User: Here are two sequences, each numbered straight along its own chain from 1.
Target, annotated as recombinase RecA from Paracoccus and possibly only one domain of it: MKIFVNSGSTATITATRDIVSGELVAEGALVGFAQADAAEGDLVAIVTEGVFQVDVLTATDVELGDVIYLDAGSLTTDATDTVRAGVAYSAGTSDGVTATVNVKINT
Starting binder, a 116-residue nanobody: QVQLVESGGGLVQPRGSLRLSCAASGFSSNDYSISWYRQAPGKEREMVSTINLGSGRSNYSDSVKGRFTISRDNAKNTVYLHMNSLKPEDTAVYYCNAKLGLINPWGQGTQVTVSS

Structure prediction before any mutation:
Amino acid sequence: MKIFVNSGSTATITATRDIVSGELVAEGALVGFAQADAAEGDLVAIVTEGVFQVDVLTATDVELGDVIYLDAGSLTTDATDTVRAGVAYSAGTSDGVTATVNVKINT
Amino acid sequence: QVQLVESGGGLVQPRGSLRLSCAASGFSSNDYSISWYRQAPGKEREMVSTINLGSGRSNYSDSVKGRFTISRDNAKNTVYLHMNSLKPEDTAVYYCNAKLGLINPWGQGTQVTVSS
Repeated sequence: MKIFVNSGSTATITATRDIVSGELVAEGALVGFAQADAAEGDLVAIVTEGVFQVDVLTATDVELGDVIYLDAGSLTTDATDTVRAGVAYSAGTSDGVTATVNVKINT
Repeated sequence: QVQLVESGGGLVQPRGSLRLSCAASGFSSNDYSISWYRQAPGKEREMVSTINLGSGRSNYSDSVKGRFTISRDNAKNTVYLHMNSLKPEDTAVYYCNAKLGLINPWGQGTQVTVSS
């Protein structure tokens, strides 16, 4: 099929700053976890699909299906001045600031 | 390799003040959050305060609001916890923790003891 490119599970981006493996970065509306360390200007693969167990900054409990946002490298339930990162794929109990949540990215 | 090192703990009298420091190294940007946690003997670790170094957004647990202030110095990759009006119940080991995607390192902890 000539229009098929790949599964879309990873993307290759040009790092706009130094990146550490495992960081969550945004390329416009696309978010992904860096697969390797990269210097500014280098190509780096990011994982753009999946469900990941991560800490989410939130004062309130998280419910399955809640929208999760990226605020300057940290996940949050606050939509203000953030990029949409995905949705909660599990519930999570907040300790008043943080909940551990399974997050499905780019959805 | 990202690392966090706490300092500034010590013995202080009730209603005294301390400033804790969380020095970060190995981070490539300011796009991460630093949180302070504390754990008293026989108790669960509890959140104290958090700050996003990139956005400046911060929050506090109810137990410390109005007494503690979290701040950042991005030029030094350091976060401070300014603790005022200290009480005996603030006695704990204080840890800093970073939230950076899949990378969630902890510091070694610094002891704060509030005792008359």
Where does the binder sit, and what holds it there?

Reply: The site is a patch of strands and loops on the target, with one positive residue, R17, among several acids: D18, E23, D71, D78 and, nearby, D55. Small hydrophobic spots, such as L57, A72 and V97, lie between them. In the starting binder, D31 in CDR1 forms a salt bridge with the target's R17, R57 in CDR2 forms one with D71, and K99 in CDR3 forms one with D55. CDR1 S28 and S33 add hydrogen bonds, and CDR3 L102 pairs its backbone with G22. Structures and binding outcomes alike are computer predictions here; nothing has been measured.

User: Take the starting design as the parent. In the first round, what do S to T at position 28, R to A at position 57 and K to R at position 99 do together?

Reply: The triple variant is a far poorer predicted binder, so the parent stays. In the parent, S28 bonds to the target's R17, D18 and E23, R57 pairs with D71, and K99 pairs with D55. The variant has no reliable predicted placement, so its new contacts can't be read. Alanine certainly removes the charge of R57, a likely cost beside an acid, but the three substitutions aren't separated.

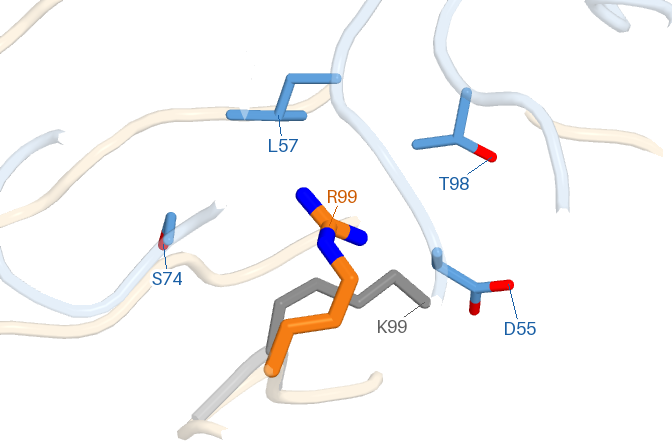
K to R at position 99, with the old side chain in gray, the new one in orange and the target's D55, L57, S74 and T98 in blue. Dashes in these pictures mark polar contacts in a single prediction; the text goes by what most predictions agree on, which may be fewer bonds.

User: Next, D to Y at position 31, alone. That removes the partner of the target's R17.

Reply: It does, yet the variant is a better predicted binder and becomes the new parent. Y31 gives up the salt bridge with R17 but still lies against the target's A72. Nearby, S28 loses its contacts with D18 and E23, while framework M47 gains D95 and T98. A plausible reason is that a neutral aromatic ring suits the surface around A72 better than a charged side chain does.

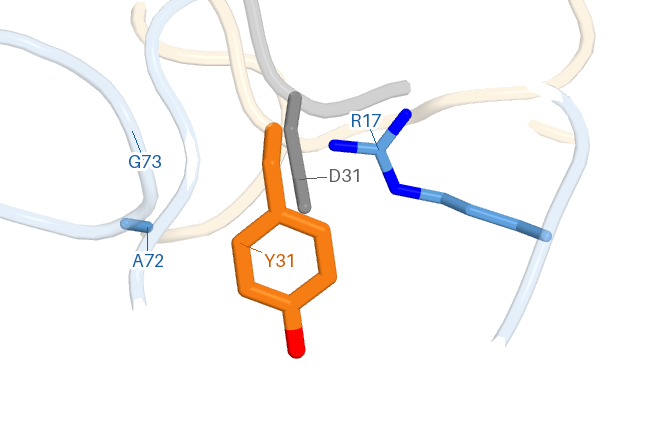
D to Y at position 31, near the target's R17, A72 and G73.

User: With Y31 in place, what about L to Q at position 100 in CDR3?

Reply: On its own it is a poorer predicted binder, and the parent is kept. L100 pairs its backbone with the target's L24; Q100 loses that and rests against E23 instead. M47 also lets go of T98, and L102 of F52. Some contacts are gained, including S28 with D18, but they don't make up the difference. The lost backbone pairing may be part of the cost.

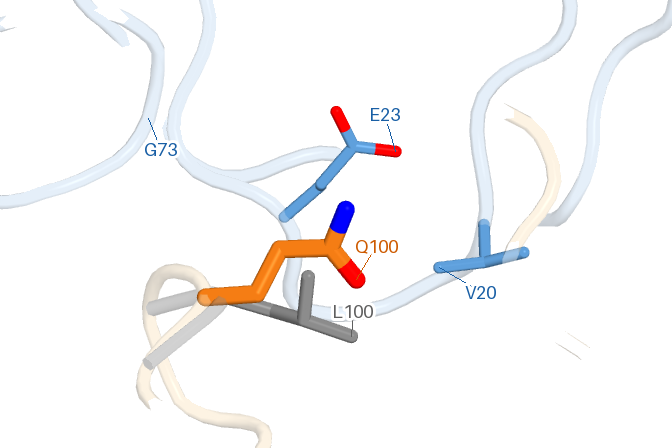
L to Q at position 100, near the target's V20, E23 and G73.

User: And S to G at position 33 in CDR1?

Reply: This substitution is predicted to bind far worse, so the parent is unchanged. S33 bonds to the target's S74 through both its backbone and its hydroxyl. G33 keeps the backbone bond but has no side chain to make the other. That loss looks small for so large a drop, so the contacts explain it only partly.

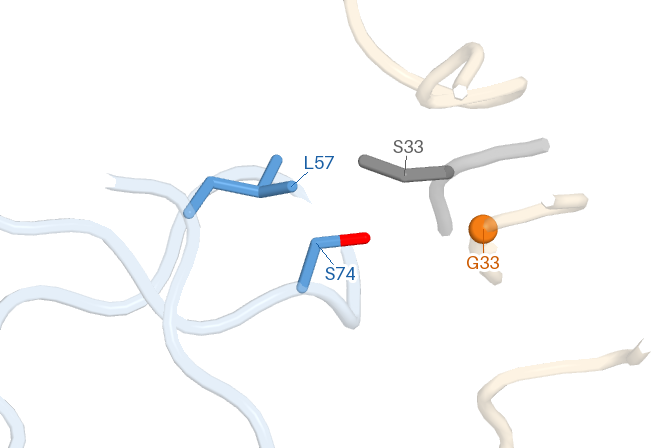
S to G at position 33, near the target's L57 and S74.

User: Now three at once: S to T at position 33, L to M at position 53, and L to Q at position 100 again.

Reply: Together they make a far better predicted binder, which becomes the parent. The binder resettles on the target. T33 is left with only slight contact with S74, M53 touches nothing steadily, just as L53 did, and Q100 reaches V20 and E23. Meanwhile R57 gains L57 and D78, and K99 gives up its salt bridge with D55. The firmer hold of R57 may matter most, since it sits among acids. Q100 alone was poorer in the earlier parent, so its value seems to depend on its company; which partner helps is unresolved.

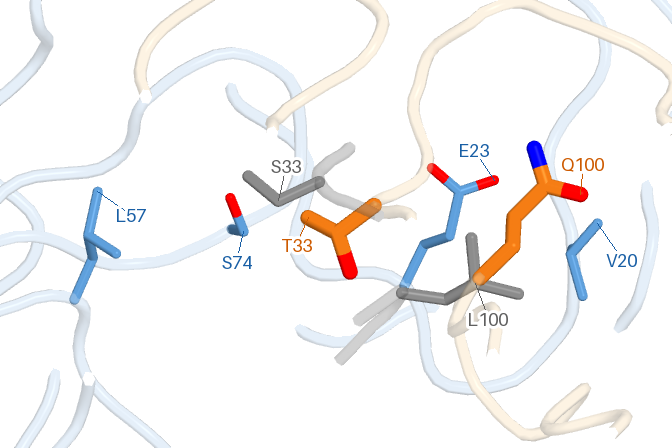
S to T at position 33 and L to Q at position 100, near the target's V20, E23, L57 and S74.

User: From that parent, try S to T at position 28, Y to R at position 31 and Q to F at position 100.

Reply: The result is a far poorer predicted binder, and the parent stands. T28 actually gains a hydrogen bond to the backbone of the target's D18, and F100 still meets V20 and E23. R31, however, puts a positive charge beside the positive R17, a likely source of repulsion. The binder also shifts, and R57 loses L57 and D78. The blame can't be divided among the three.

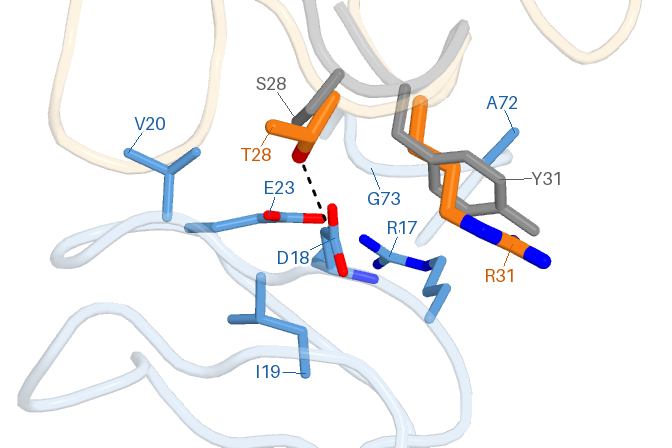
S to T at position 28 and Y to R at position 31, near the target's R17, D18, I19, V20, E23, A72 and G73.

User: What about three in CDR2: G to L at position 54, R to H at position 57 and N to D at position 59?

Reply: This combination is predicted to bind far worse, leaving the parent in place. R57 has salt bridges with the target's D71 and D78; H57 only grazes D71. N59 touches L57 and V97 and bonds to the backbone of G96 and V97, all of which D59 loses. L54 gains contact with A72. Losing the long, charged arginine is a reasonable suspect, though not an isolated one.

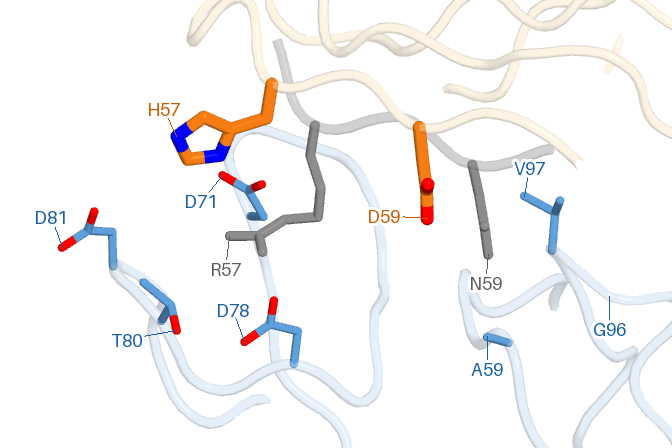
R to H at position 57 and N to D at position 59, near the target's A59, D71, D78, T80, D81, G96 and V97.

User: Then take G to L at position 54 by itself.

Reply: Alone, it is still a far poorer predicted binder, so the parent remains. L54 does touch the target's A72 more fully than G54. But R57 loses its salt bridge with D78 and its contact with L57, and N59 leaves L57 too. Bulk where there was none probably disturbs these neighbours. L54 could thus account for much of the previous drop, without clearing H57 or D59.

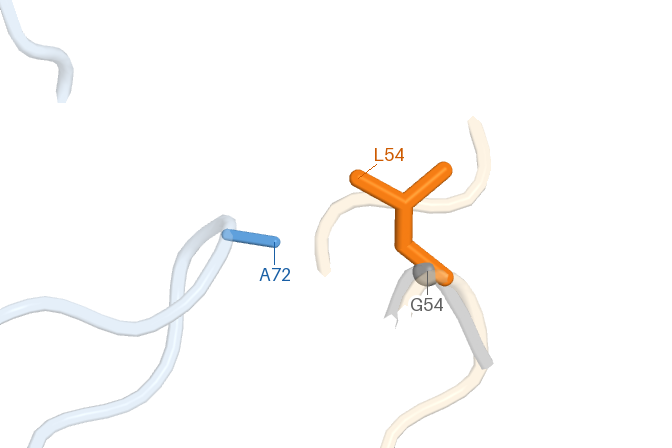
G to L at position 54, near the target's A72.

User: Next round: Y to W at position 31, S to T at position 55 and L to I at position 102.

Reply: It yields a far poorer predicted binder, and nothing carries forward. In the parent, Y31 lies on the target's R17 and A72, S55 bonds to D71, and L102 pairs its backbone with S21. No trustworthy placement is predicted for the variant, so the contacts can't say which substitution does the harm, nor whether the larger tryptophan ring is tolerated.

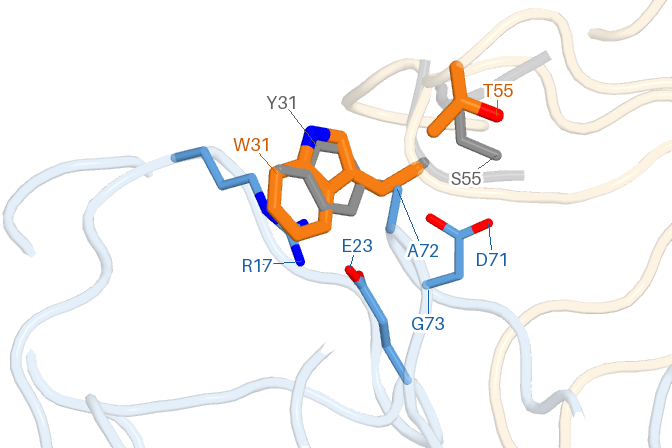
Y to W at position 31 and S to T at position 55, near the target's R17, E23, D71, A72 and G73.

User: How about S to D at position 28, S to N at position 29 and R to V at position 57?

Reply: That set is predicted to bind far worse; the parent holds. D28 sits near the target's D18, negative beside negative. N29 gains a bond to D18's backbone. V57 keeps only faint contact with L57 and D71, with both salt bridges gone. Unfavourable charge at 28 and lost charge at 57 both fit the drop, but their shares are unknown.

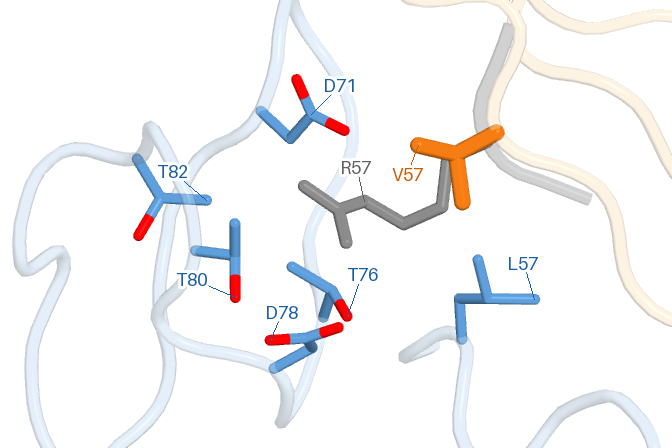
R to V at position 57, near the target's L57, D71, T76, D78, T80 and T82.

User: And Y to F at position 31, T to D at position 33 and G to F at position 54?

Reply: The trio is a poorer predicted binder, though the drop is less severe than in the round before, and the parent stays. F31 keeps the target's R17 and A72, D33 gains a bond to S74, F54 covers A72, and K99 recovers its salt bridge with D55. Against that, the binder shifts, S55 loses D71, N52 loses its bond to D71's backbone, and T50 leaves V97. Bulk at 54 may contribute, as leucine's did.

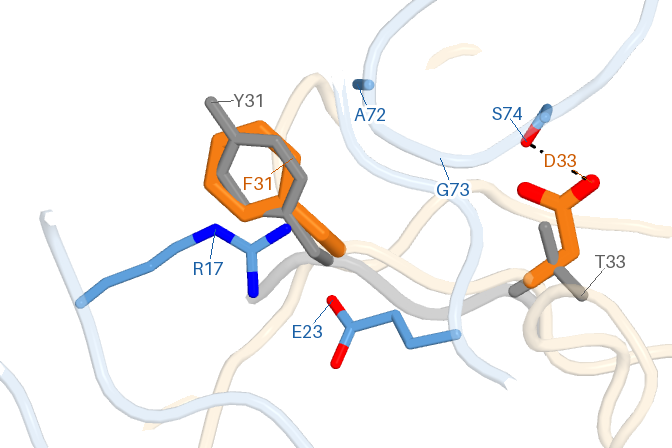
Y to F at position 31 and T to D at position 33, near the target's R17, E23, A72, G73 and S74.

User: Consider S to G at position 28, N to E at position 52 and R to Q at position 57.

Reply: This is a far poorer predicted binder, so the parent is retained. N52 bonds to the target's S74 and to the backbone of D71 and A72, while R57 pairs with D71 and D78. The variant's placement is too uncertain to read. Still, E52 adds negative charge and Q57 removes positive charge near acids, which is likely unfavourable; the effect of G28 is not separable.

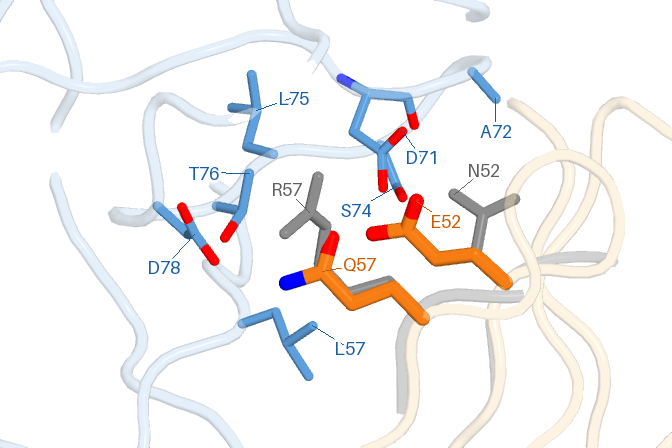
N to E at position 52 and R to Q at position 57, laid onto the earlier design's pose, near the target's L57, D71, A72, S74, L75, T76 and D78.

User: What does R to Y at position 57 do alone?

Reply: By itself it is predicted to bind worse, and the parent doesn't change. Y57 still lies against the target's L57, but the salt bridges with D71 and D78 and the bond to T80's backbone disappear. N59 also loses L57 and V97. An uncharged ring can meet the hydrophobic part of this spot, but it can't replace arginine's charge between two acids.

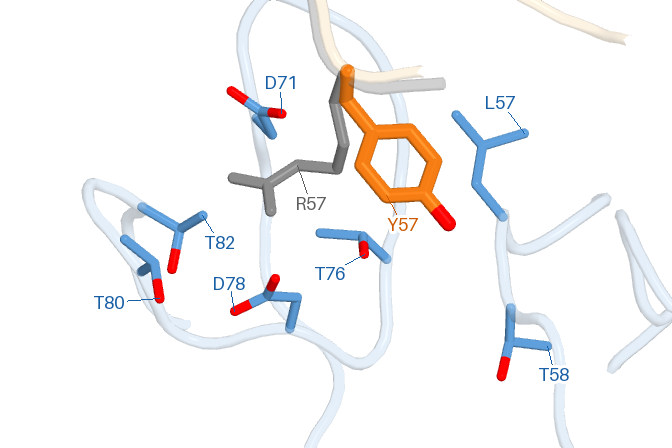
R to Y at position 57, near the target's L57, T58, D71, T76, D78, T80 and T82.

User: Now S to L at position 28, S to Y at position 55 and I to T at position 103.

Reply: Together they give a far poorer predicted binder; the parent is kept. L28 has only light contact with the target's D18, Y55 lies on D71 without S55's hydrogen bond, and T103 mostly loses V20. M47 and T50 pick up T98 and L57. Exchanging a polar side chain for a greasy one beside D18, and the reverse beside V20, seems a poor match, but no single culprit emerges.

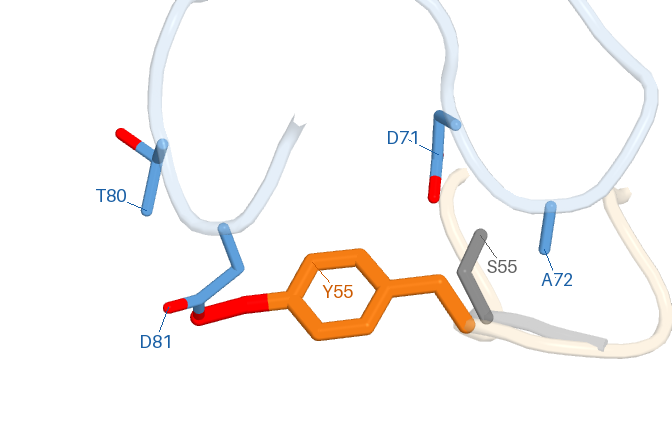
S to Y at position 55, near the target's D71, A72, T80 and D81.

User: S to A at position 29, G to D at position 54 and N to S at position 59?

Reply: These three are predicted to bind far worse, and the parent stays put. S59 loses everything N59 held: the target's L57 and V97 and the backbone bonds to G96 and V97. D54 touches A72, yet R57 leaves L57 and D78, and S55 loses D71. Serine's shorter side chain may simply not reach as asparagine does. A29 gives up only slight contacts, but its effect isn't isolated.

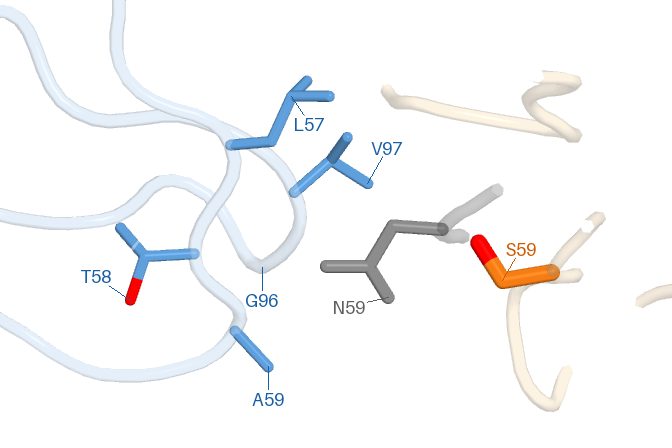
N to S at position 59, near the target's L57, T58, A59, G96 and V97.

User: Y to P at position 31, S to K at position 55 and G to S at position 101?

Reply: The variant is a far poorer predicted binder, so the parent goes on unchanged. Y31 covers the target's R17 and A72, S55 bonds to D71, and G101 makes only light contact around G22. With no dependable placement for the new side chains, the cause stays open. Proline does remove the aromatic ring at 31, and K55's positive charge near D71 evidently isn't enough to rescue the set.

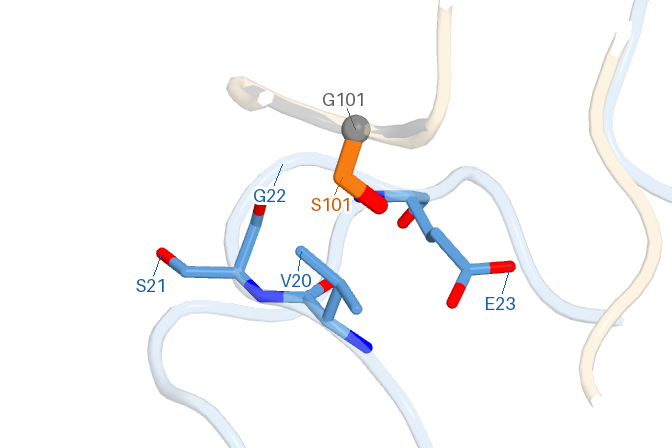
G to S at position 101, laid onto the earlier design's pose, near the target's V20, S21, G22 and E23.

User: Y to F at position 31 again, now with N to Y at position 52 and S to T at position 55?

Reply: It is predicted to bind far worse, and the parent remains. F31 keeps the target's R17 and A72 and adds G73. Y52 keeps its bond to S74 and touches L57, but loses the backbone bonds to D71 and A72; T55 loses D71. The binder shifts, and R57 drops L57, D78 and T80. The larger Y52 may crowd R57 away from L57, but this remains a combined result.

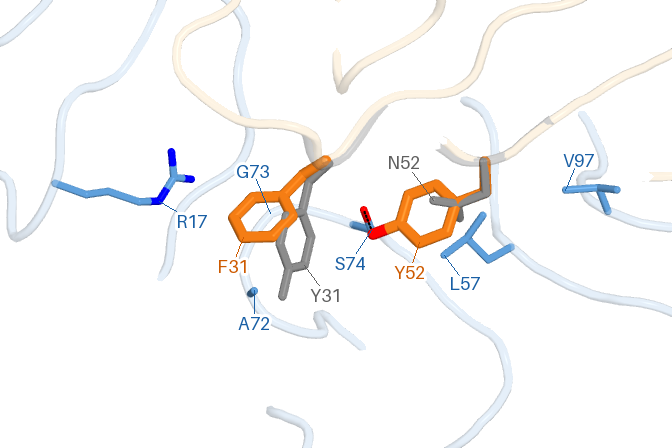
Y to F at position 31 and N to Y at position 52, with the old binder laid onto the new pose, near the target's R17, L57, A72, G73, S74 and V97.

User: What if position 31 regains an acid: Y to E, alone?

Reply: Even alone, E31 makes a far poorer predicted binder; the parent holds. It forms a salt bridge with the target's R17 and still touches A72, and T33 gains a bond to S74. But the binder moves, R57 and N59 lose L57, and N59 loses G96's backbone. As with D31, pairing with R17 seems worth less than a neutral aromatic ring here.

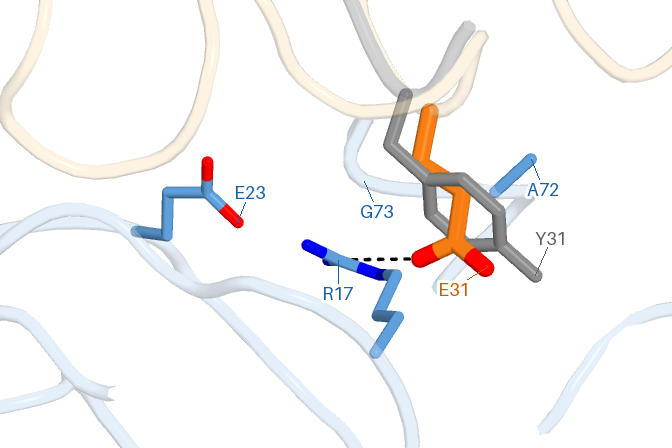
Y to E at position 31, near the target's R17, E23, A72 and G73.

User: And N to I at position 52, R to I at position 57 and L to I at position 102?

Reply: This triple is a far poorer predicted binder, so the parent is not replaced. I52 touches the target's L57, D71 and S74 but has lost N52's hydrogen bonds, and I57 only brushes D71 and D78, without salt bridges. I102 keeps its backbone pairing with S21. Greasy side chains facing acids are a likely problem at 52 and 57, though their shares can't be told apart.

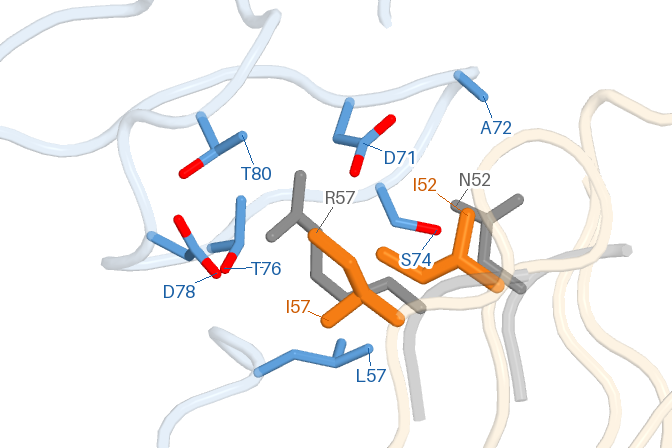
N to I at position 52 and R to I at position 57, near the target's L57, D71, A72, S74, T76, D78 and T80.

User: So which design is best overall?

Reply: It is the one carrying Y31, T33, M53 and Q100, a far better predicted binder than the starting design, with a confidently predicted interface.
Best design: QVQLVESGGGLVQPRGSLRLSCAASGFSSNYYTISWYRQAPGKEREMVSTINMGSGRSNYSDSVKGRFTISRDNAKNTVYLHMNSLKPEDTAVYYCNAKQGLINPWGQGTQVTVSS

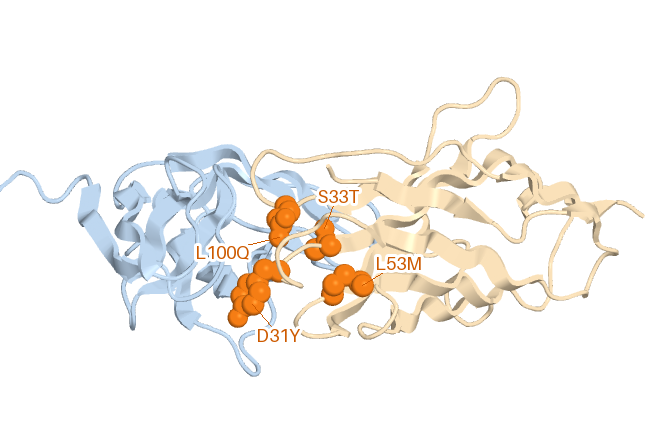
The whole complex, with the target in pale blue, the binder in pale orange and the side chains that differ from the start as orange spheres.

User: What does this target want from a binder, then?

Reply: The predictions favor a long, positive side chain at 57, where arginine reaches the target's D71 and D78. Every replacement there is poorer, though only tyrosine is tested alone. At 31 they favor a neutral aromatic: tyrosine beats aspartate and glutamate in single substitutions, despite their salt bridges with R17. At 54 they favor glycine, since leucine alone costs a great deal.

Polar side chains look right at 52, 55 and 59, where N, S and N bond around D71, S74, G96 and V97, and a small polar S28 suits the D18 corner. Hydrophobic L102 and I103 fit beside S21, G22 and V20. All of these rest on combined substitutions, so they are less certain. At 33, glycine is poor in the earlier parent, while threonine arrives in a winning set. Q100 is helpful only in that set, so its benefit depends on context.

What to avoid is negative charge facing D18, D71 or D78, positive charge beside R17, and bulk at 54. Nor should contacts simply be counted: several poorer variants gain a bond or a salt bridge while R57 or N59 loses its hold. The predictions favor protecting those two first.